Side-chain swaps in a nanobody against a DinB-like domain-containing protein

Target, a DinB-like domain-containing protein (possibly a single domain of it): MEYLLNITRQTRENFIRLIENSTVEELNEIPAGFNNNIIWNFAHIVASQQGLCYRLANVPLVVEKQYILPYTKGTRPEKFIGAEEINTIKELMRSTITQLEQDLDSDKFTAYHTFKTDYGVEIKSTQEAVQFFVVHDALHYGIASAIKKVINNNK

Starting nanobody (VHH): QVQLVESGGGLVQAGGSLRLSCAASERIFSRYSMGWFRQAPGKEREFVAAISSSDGSTDYADSVKGRFTISRDNNKNTISLQMNSLKPEDTAVYYCAAEEWPVTRLFDNEVDHWGQGTQVTVSS

The two are predicted to dock like this:
């Protein structure tokens, strides 16, 4: 478990660097061939962690719904996301991993609603949810990196 | 202010049927997935059924599948629970619930709005 959390911490730091090396306009751009943008993919991994690790375990969320609901599976960017909200999401990228590590050391995660992901695997426990979102975080970082390359190529 | 109002509870003999209704404000009905939980004496509140606000998809607890049907009426801003083939084990207070999450399964620790509850009693 500790090594998995270290991997996803590194993915999130790499993603934060991508965010910091981009203008607010670039973060909001949806280039041809994509249905979302860099900032959506960034926020989506926080939203997905809350759903997979907390909600499906019937444990109260630790992130306010305003930073979750616009970024859940099936959503797409509907408004411009400004610097203040971007900075809040950057803080959540770090704090939610730290909070999850603390919560995994507690007795909070005793039940789980089995969930079949669109990726094609079933998740039956919070432990499996953690293993899955390590892959999921990396997937969305890769998508965001591809979006950034397309935006740069169109300059 | 009361945002969810249940009706339709009562006493019924085993094998009988009841239909519960829950009225919601337009704001809740249009944005929230809605459903039902129940709580029997001395037991924890448990999920019964839900219907998604986004696509109308449904989910049911295993204990009620095939016997209970949840539906929405967009003209009245209500959901309903048709309960058939009732058993004494279905005796509980039934609560209408709304969760601001675009899903078909509700979780009681994530519910944003609860109704007051309506008693369903199934006699043997």
């Amino acid at each position: 478990m500790e090594y998995l959390l270290n991997i996803t911490r590194q993915t999130r730091e790499n993603f934060i660097r991508l965010i910091e090396n981009s203008t607010v306009e670039e973060l909001n751009e949806i280039p041809a061939g994509f249905n979302n943008n860099i900032i959506w993919n960034f926020a989506h991994i926080v939203a997905s962690q809350q759903g997979l690790c907390y909600r499906l375990a019937n444990v109260p969320l630790v992130v306010e719904k305003q930073y979750i609901l616009p970024y859940t599976k099936g959503t797409r960017p509907e408004k411009f996301i400004g610097a203040e909200e971007i900075n809040t999401i950057k803080e959540l990228m770090r704090s939610t991993i730290t909070q999850l590590e603390q919560d995994l050391d507690s007795d909070k995660f005793t039940a789980y609603h089995t969930f079949k992901t669109d990726y094609g695997v079933e998740i039956k426990s919070t432990q499996e949810a953690v293993q899955f979102f390590v892959v999921h975080d990396a997937l969305h970082y890769g998508i965001a990196s591809a979006i950034k390359k397309v935006i740069n190529n169109n300059k | 202010q009361v945002q969810l109002v249940e009706s339709g509870g009562g006493l019924v003999q085993a094998g009988g049927s009841l239909r519960l209704s829950c009225a919601a404000s337009e704001r809740i009905f249009s944005r929230y997935s809605m459903g039902w939980f129940r709580q029997a004496p001395g037991k924890e509140r448990e999920f019964v059924a839900a219907i998604s606000s986004s696509d109308g998809s449904t989910d049911y607890a295993d204990s009620v599948k095939g016997r209970f049907t949840i539906s929405r009426d967009n003209n009245k801003n209500t959901i309903s629970l048709q309960m058939n083939s009732l058993k004494p084990e279905d005796t509980a207070v039934y609560y209408c619930a709304a969760e601001e999450w675009p899903v078909t399964r509700l979780f009681d620790n994530e519910v944003d709005h609860w109704g007051q509850g309506t008693q369903v009693t199934v006699s043997s």

The site combines the target's helix residues Gly51, Arg55, Leu56, Lys65, Ile68 and Leu69 with its loop residues Asn58, Val59, Pro60, Leu61, Thr72 and His113. The nanobody meets it through CDR3, the loop that holds every swap below. Numbering runs sequentially along each chain, without an antibody scheme.

All structures and binding effects here are model predictions, so experiments might show something different. Each variant is made from, and compared with, the best design so far, which at first is the starting nanobody.

Bottom line on p.Asn109Thr: much poorer predicted binding. The binder's Asn109 lies against the target's Asn58 and Pro60, and its hydrogen bonds with Asn58 involve the backbone of both partners. With threonine, the model finds no reliable placement for the nanobody. A shorter, branched side chain probably cannot reproduce the amide's fit to this loop.

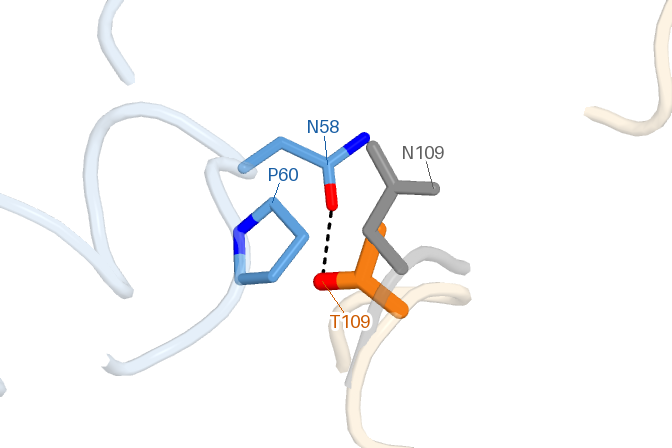
Close-up of p.Asn109Thr, with the old side chain in gray, the new one in orange and target residues Asn58 and Pro60 in blue. Dashes in these pictures mark polar contacts in a single prediction; the discussion ignores those that don't recur across predictions.

Variant p.Asp108Gln shows a large loss in predicted affinity. The binder's Asp108 hydrogen-bonds to the target's Asn58, whereas glutamine only grazes it. Glutamine can form hydrogen bonds too, but it is longer and uncharged, which suggests that the reach or charge of aspartate matters here.

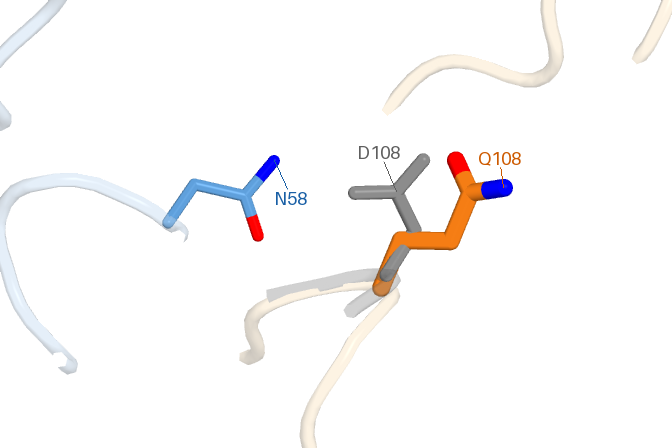
Close-up of p.Asp108Gln with target residue Asn58.

The p.Trp101Ser variant is predicted to bind the target far worse. The binder's Trp101 rests on the target's Gly51, Arg55, Ile68, Leu69 and Thr72. Since glycine has no side chain, it leaves room for a broad ring to settle against the helix. Serine likely leaves this largely nonpolar patch uncovered, and the modelled binding mode becomes uncertain.

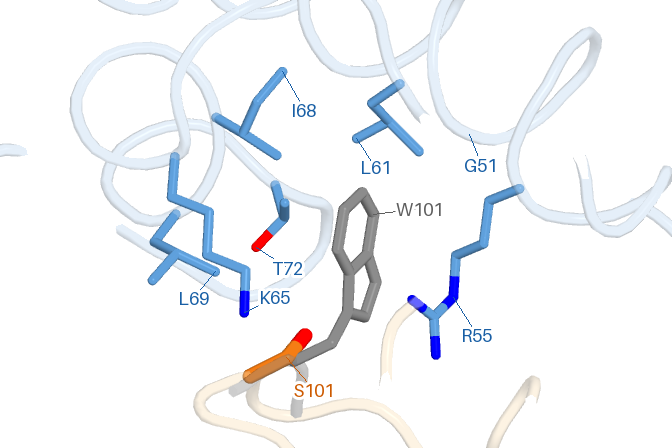
Close-up of p.Trp101Ser with target residues Gly51, Arg55, Leu61, Lys65, Ile68, Leu69 and Thr72.

Taken on its own, p.Phe107Asn appears to strongly disfavor binding in the model. The ring of the binder's Phe107 sits against the target's Arg55, Leu56, Asn58 and His113, while the asparagine variant yields no dependable complex. A small polar amide is presumably a poor substitute for a flat hydrophobic face among these residues.

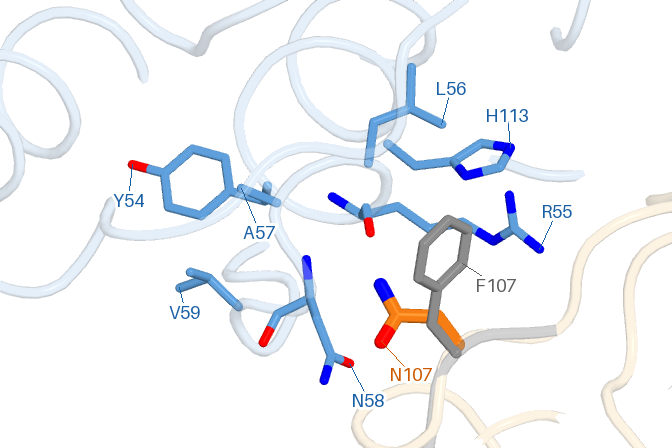
Close-up of p.Phe107Asn, laid onto the earlier design's pose, with target residues Tyr54 through Val59 and His113.

For p.Arg105Lys, the bottom line is much poorer predicted binding. The binder's Arg105 leans on the target's His113 and hydrogen-bonds through its backbone to the target's Arg55. Lysine keeps the positive charge, yet the model cannot settle on an arrangement for the pair. Arginine's flat guanidinium group may suit the histidine in a way that a simple amine does not.

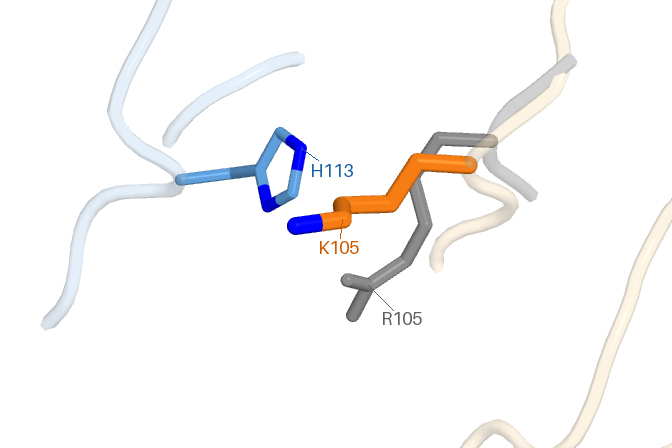
Close-up of p.Arg105Lys, laid onto the earlier design's pose, with target residue His113.

Variant p.Val103Phe brings a steep drop in predicted affinity. The binder's Val103 rests against the target's Arg55, which several other CDR3 residues also touch. With phenylalanine there is no trustworthy docking, perhaps because a bulky, rigid ring crowds this busy part of the interface.

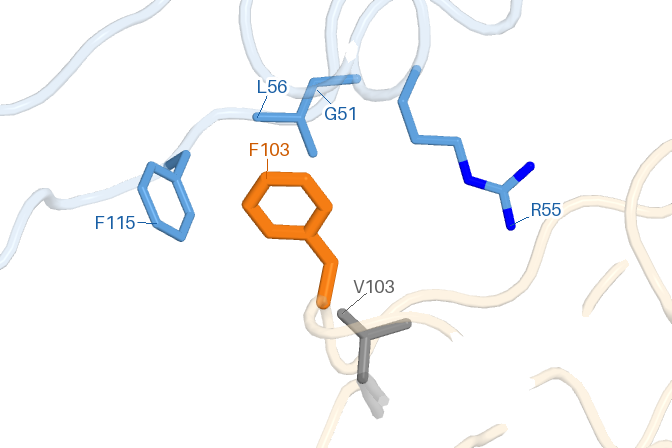
Close-up of p.Val103Phe with target residues Gly51, Arg55, Leu56 and Phe115.

The p.Trp101Ile variant is expected to bind the target far worse. Isoleucine keeps the binder's position 101 hydrophobic, but it is compact and branched where tryptophan spreads from the target's Gly51 and Arg55 across to Leu69 and Thr72. The nanobody's placement is again unresolved, so hydrophobicity alone does not seem to be enough.

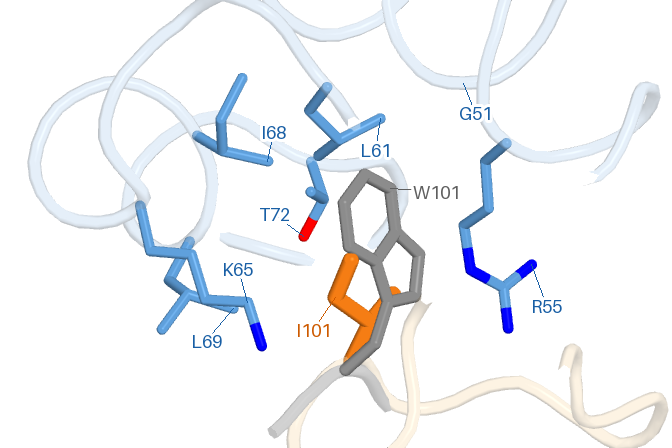
Close-up of p.Trp101Ile with target residues Gly51, Arg55, Leu61, Lys65, Ile68, Leu69 and Thr72.

By itself, p.Val103Leu appears roughly neutral for predicted binding. Valine's packing against the target's Arg55 gives way to faint contact with Arg55 and Phe115, and the binder's Trp101 comes off the target's Thr72. Leucine may be flexible enough to avoid the crowding suspected for phenylalanine, but it offers no clear benefit, and valine stays.

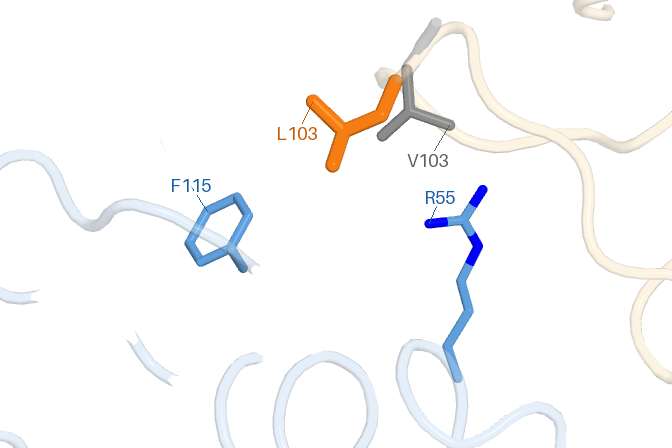
Close-up of p.Val103Leu with target residues Arg55 and Phe115.

Bottom line on p.Trp101Tyr: much weaker modelled binding. Tyrosine is aromatic, yet it gives no convincing complex in place of the binder's tryptophan on the target's Gly51, Arg55, Ile68, Leu69 and Thr72. Together with serine and isoleucine, this suggests that the patch needs the size and shape of the fused indole ring.

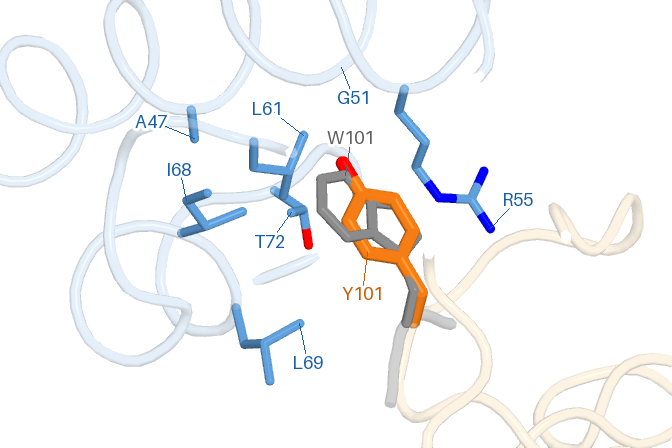
Close-up of p.Trp101Tyr with target residues Ala47, Gly51, Arg55, Leu61, Ile68, Leu69 and Thr72.

Variant p.Asn109Leu leads to a large predicted affinity loss. Leucine is close in size to the binder's asparagine and could in principle lie on the target's Pro60, but its side chain cannot hydrogen-bond to Asn58. As with threonine, the model is unsure where the nanobody sits. Both results point to a need for the amide and its particular geometry.

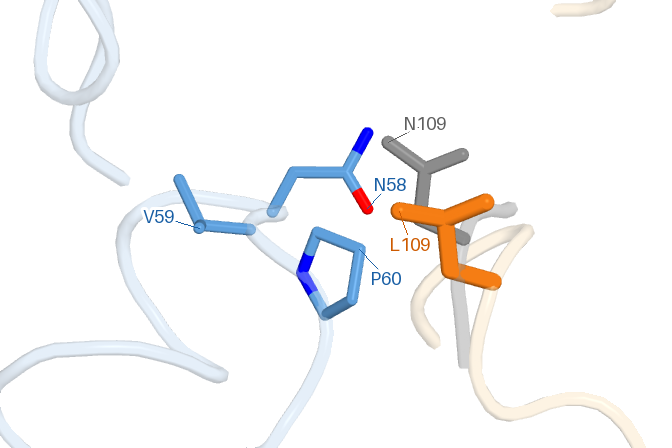
Close-up of p.Asn109Leu with target residues Asn58, Val59 and Pro60.

The p.Pro102Glu variant is predicted to bind the target about as well. Neither proline nor glutamate makes a lasting contact with the target from this binder position, which may be why trading a rigid ring for a flexible acid matters so little. Proline is retained.

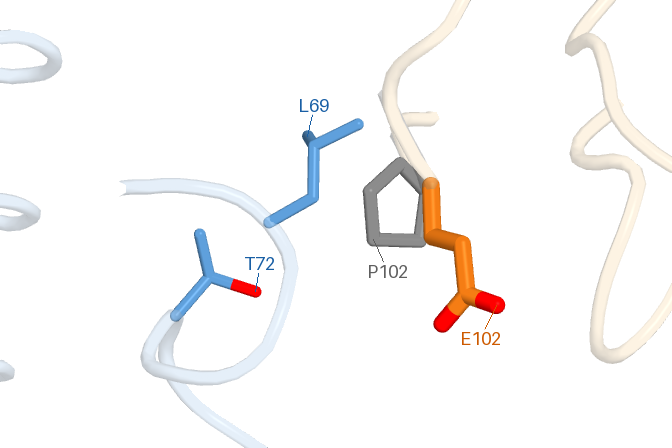
Close-up of p.Pro102Glu with target residues Leu69 and Thr72.

Taken on its own, p.Glu110Pro appears highly unfavorable for computed binding. The binder's Glu110 lies along the target's Arg55 and Leu61, and with proline no well-defined complex emerges. Proline restricts the backbone and removes its amide hydrogen, so it may distort the neighboring stretch of CDR3 that holds the target's Asn58.

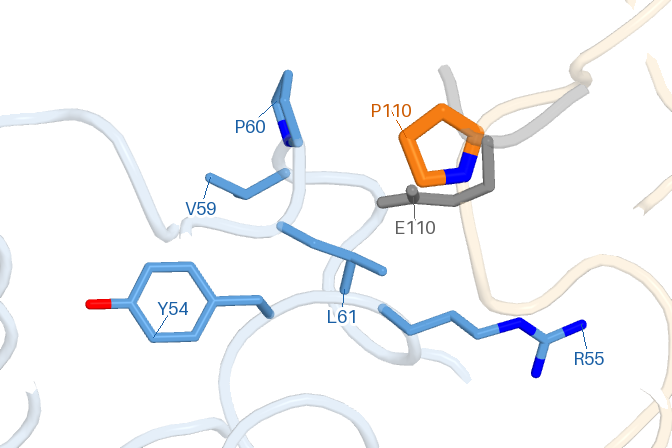
Close-up of p.Glu110Pro, laid onto the earlier design's pose, with target residues Tyr54, Arg55, Val59, Pro60 and Leu61.

For p.Val103Ala, the bottom line is improved predicted binding. Alanine only brushes the target's Arg55, where valine rested against it, and the contact with the target's Thr72 passes from the binder's Trp101 to its Pro102. A smaller side chain may let the loop seat itself better, consistent with leucine being tolerated and phenylalanine faring badly. This variant becomes the best design so far, and Ala103 is carried forward.

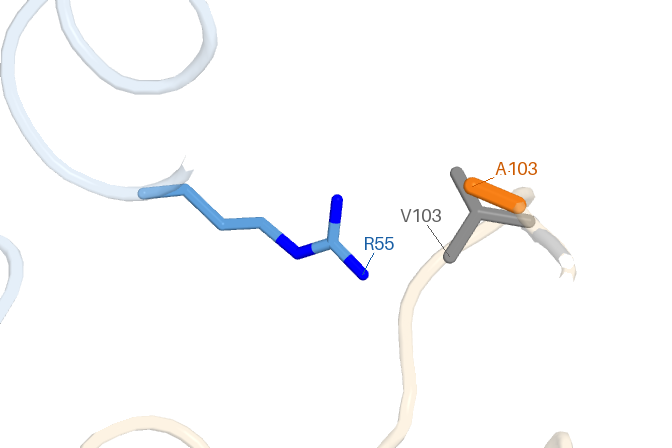
Close-up of p.Val103Ala with target residue Arg55.

Variant p.Glu110Asn produces a gain in predicted affinity. The binder's glutamate lies against the target's Arg55 and Leu61 without forming a salt bridge, whereas asparagine hydrogen-bonds to the backbone of Val59 and Leu61. A shorter, neutral side chain plausibly fits better beside this loop, though the contacts alone cannot show how much the new bonds contribute. The best design so far now carries p.Val103Ala+p.Glu110Asn.

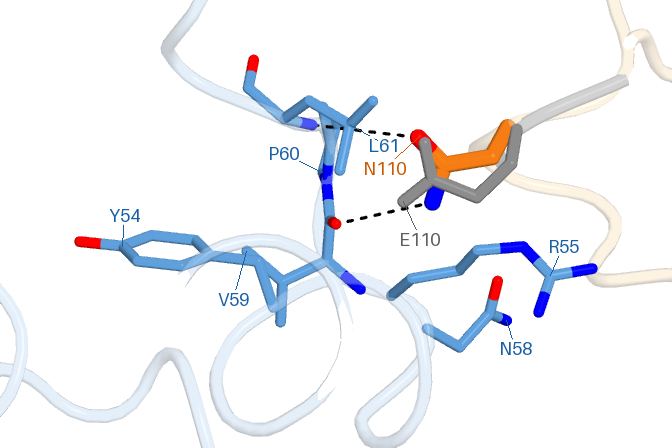
Close-up of p.Glu110Asn with target residues Tyr54, Arg55, Asn58, Val59, Pro60 and Leu61.

The p.Glu99Val variant is expected to bind the target worse. The binder's Glu99 forms a salt bridge with the target's Arg55, while valine makes only glancing contact with Lys65. The binder's Pro102 also slips off the target's Thr72. Losing the charge partner of Arg55 is the likely cost, and Glu99 stays.

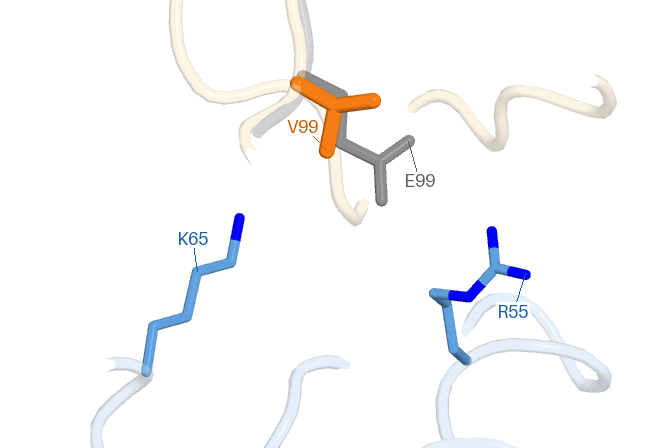
Close-up of p.Glu99Val with target residues Arg55 and Lys65.

By itself, p.Asn110Tyr appears to strongly disfavor binding in the model. Like asparagine, tyrosine hydrogen-bonds to the backbone of the target's Val59 and Leu61, and it adds packing against both, as well as Arg55 and Asn58. Elsewhere, the binder's Glu100 and Asp108 lose their backbone hydrogen bonds to the target's Lys65 and Asn58, respectively, and the Thr72 contact reverts from Pro102 to Trp101. The large ring seems to win local contact by displacing the rest of CDR3.

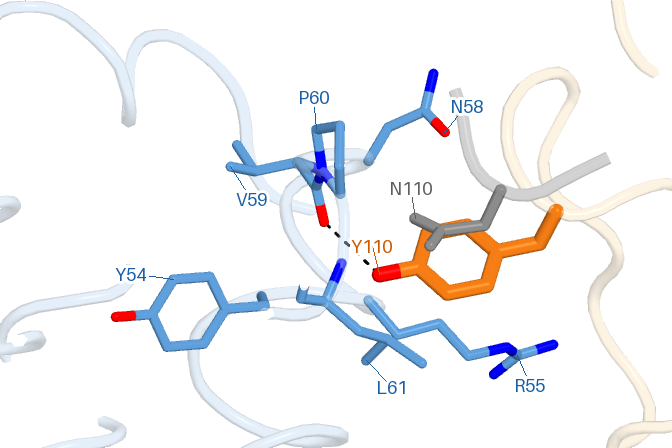
Close-up of p.Asn110Tyr with target residues Tyr54, Arg55, Asn58, Val59, Pro60 and Leu61.

Bottom line on p.Glu99Asn: much poorer predicted binding. Asparagine is polar, but it lacks the charge and length with which the binder's glutamate pairs with the target's Arg55, and the model loses confidence in the complex. Both replacements at this position suggest that the salt bridge matters, although the contacts do not explain why asparagine fares worse than valine.

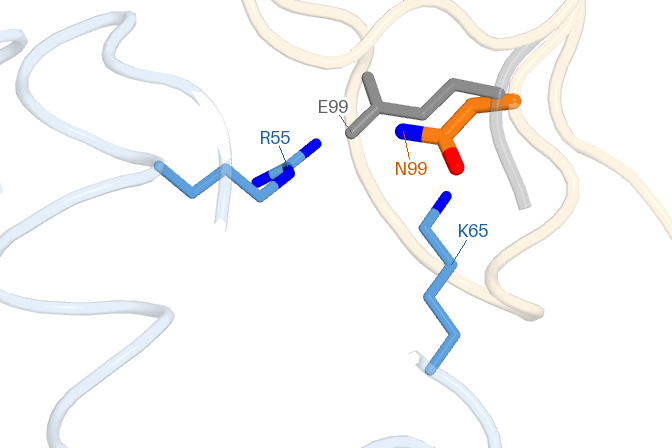
Close-up of p.Glu99Asn, laid onto the earlier design's pose, with target residues Arg55 and Lys65.

Variant p.Asn110Leu comes out near parity in predicted affinity. Leucine gives up the hydrogen bonds to the backbone of the target's Val59 and Leu61 and instead nestles against Arg55, Asn58 and Leu61. Those bonds therefore seem replaceable by packing, and tyrosine shows that having them is no guarantee. What asparagine and leucine share is moderate size and no charge, which may be the real preference. Asn110 is retained.

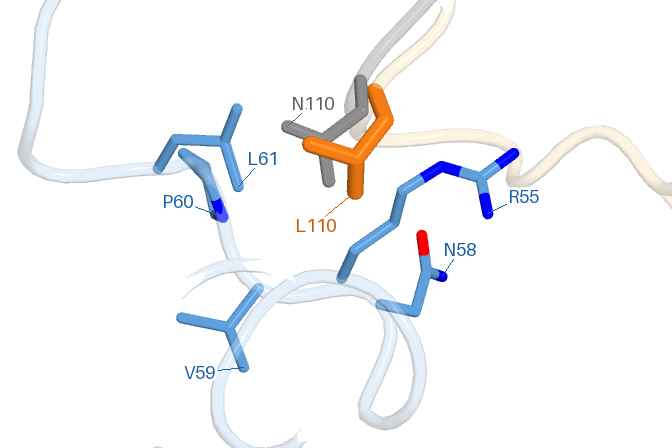
Close-up of p.Asn110Leu with target residues Arg55, Asn58, Val59, Pro60 and Leu61.

The best design overall is p.Val103Ala+p.Glu110Asn. It is predicted to bind far better than the starting nanobody, and its interface is modelled with confidence.

Final nanobody: QVQLVESGGGLVQAGGSLRLSCAASERIFSRYSMGWFRQAPGKEREFVAAISSSDGSTDYADSVKGRFTISRDNNKNTISLQMNSLKPEDTAVYYCAAEEWPATRLFDNNVDHWGQGTQVTVSS

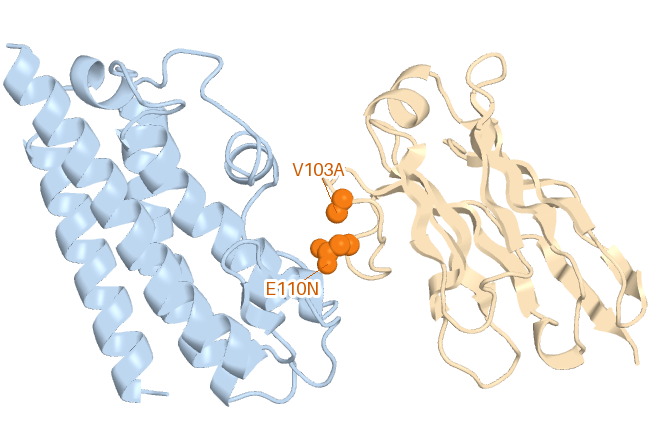
The whole final complex, with the target in pale blue, the binder in pale orange and the side chains that differ from the start, Ala103 and Asn110, as orange spheres.

The predictions favor a binder that surrounds the target's Arg55 and follows the adjacent loop from Asn58 to Leu61. On the binder, that means tryptophan at 101 over the target's Gly51, Ile68 and Leu69, phenylalanine at 107 against Leu56 and His113, and arginine at 105 beside His113. It also means glutamate at 99 to pair with the target's Arg55, and aspartate at 108 and asparagine at 109 to hydrogen-bond with its Asn58. The binder's Glu100, on the target's Lys65 and Leu69, and its Asp112, salt-bridged to Lys65, complete the interface, but no variant tests them.

Elsewhere on the binder, the predictions favor a small side chain such as alanine at 103 and a medium-sized neutral one, asparagine or leucine, at 110. Position 102 tolerates glutamate in the starting design, though its proline touches the target's Thr72 in the final one. The changes to avoid are bulky aromatics at 103 or 110, proline at 110, and loss of the acid at 99 or 108. Even seemingly mild swaps, such as tyrosine for Trp101 or lysine for Arg105, are predicted to cost a great deal.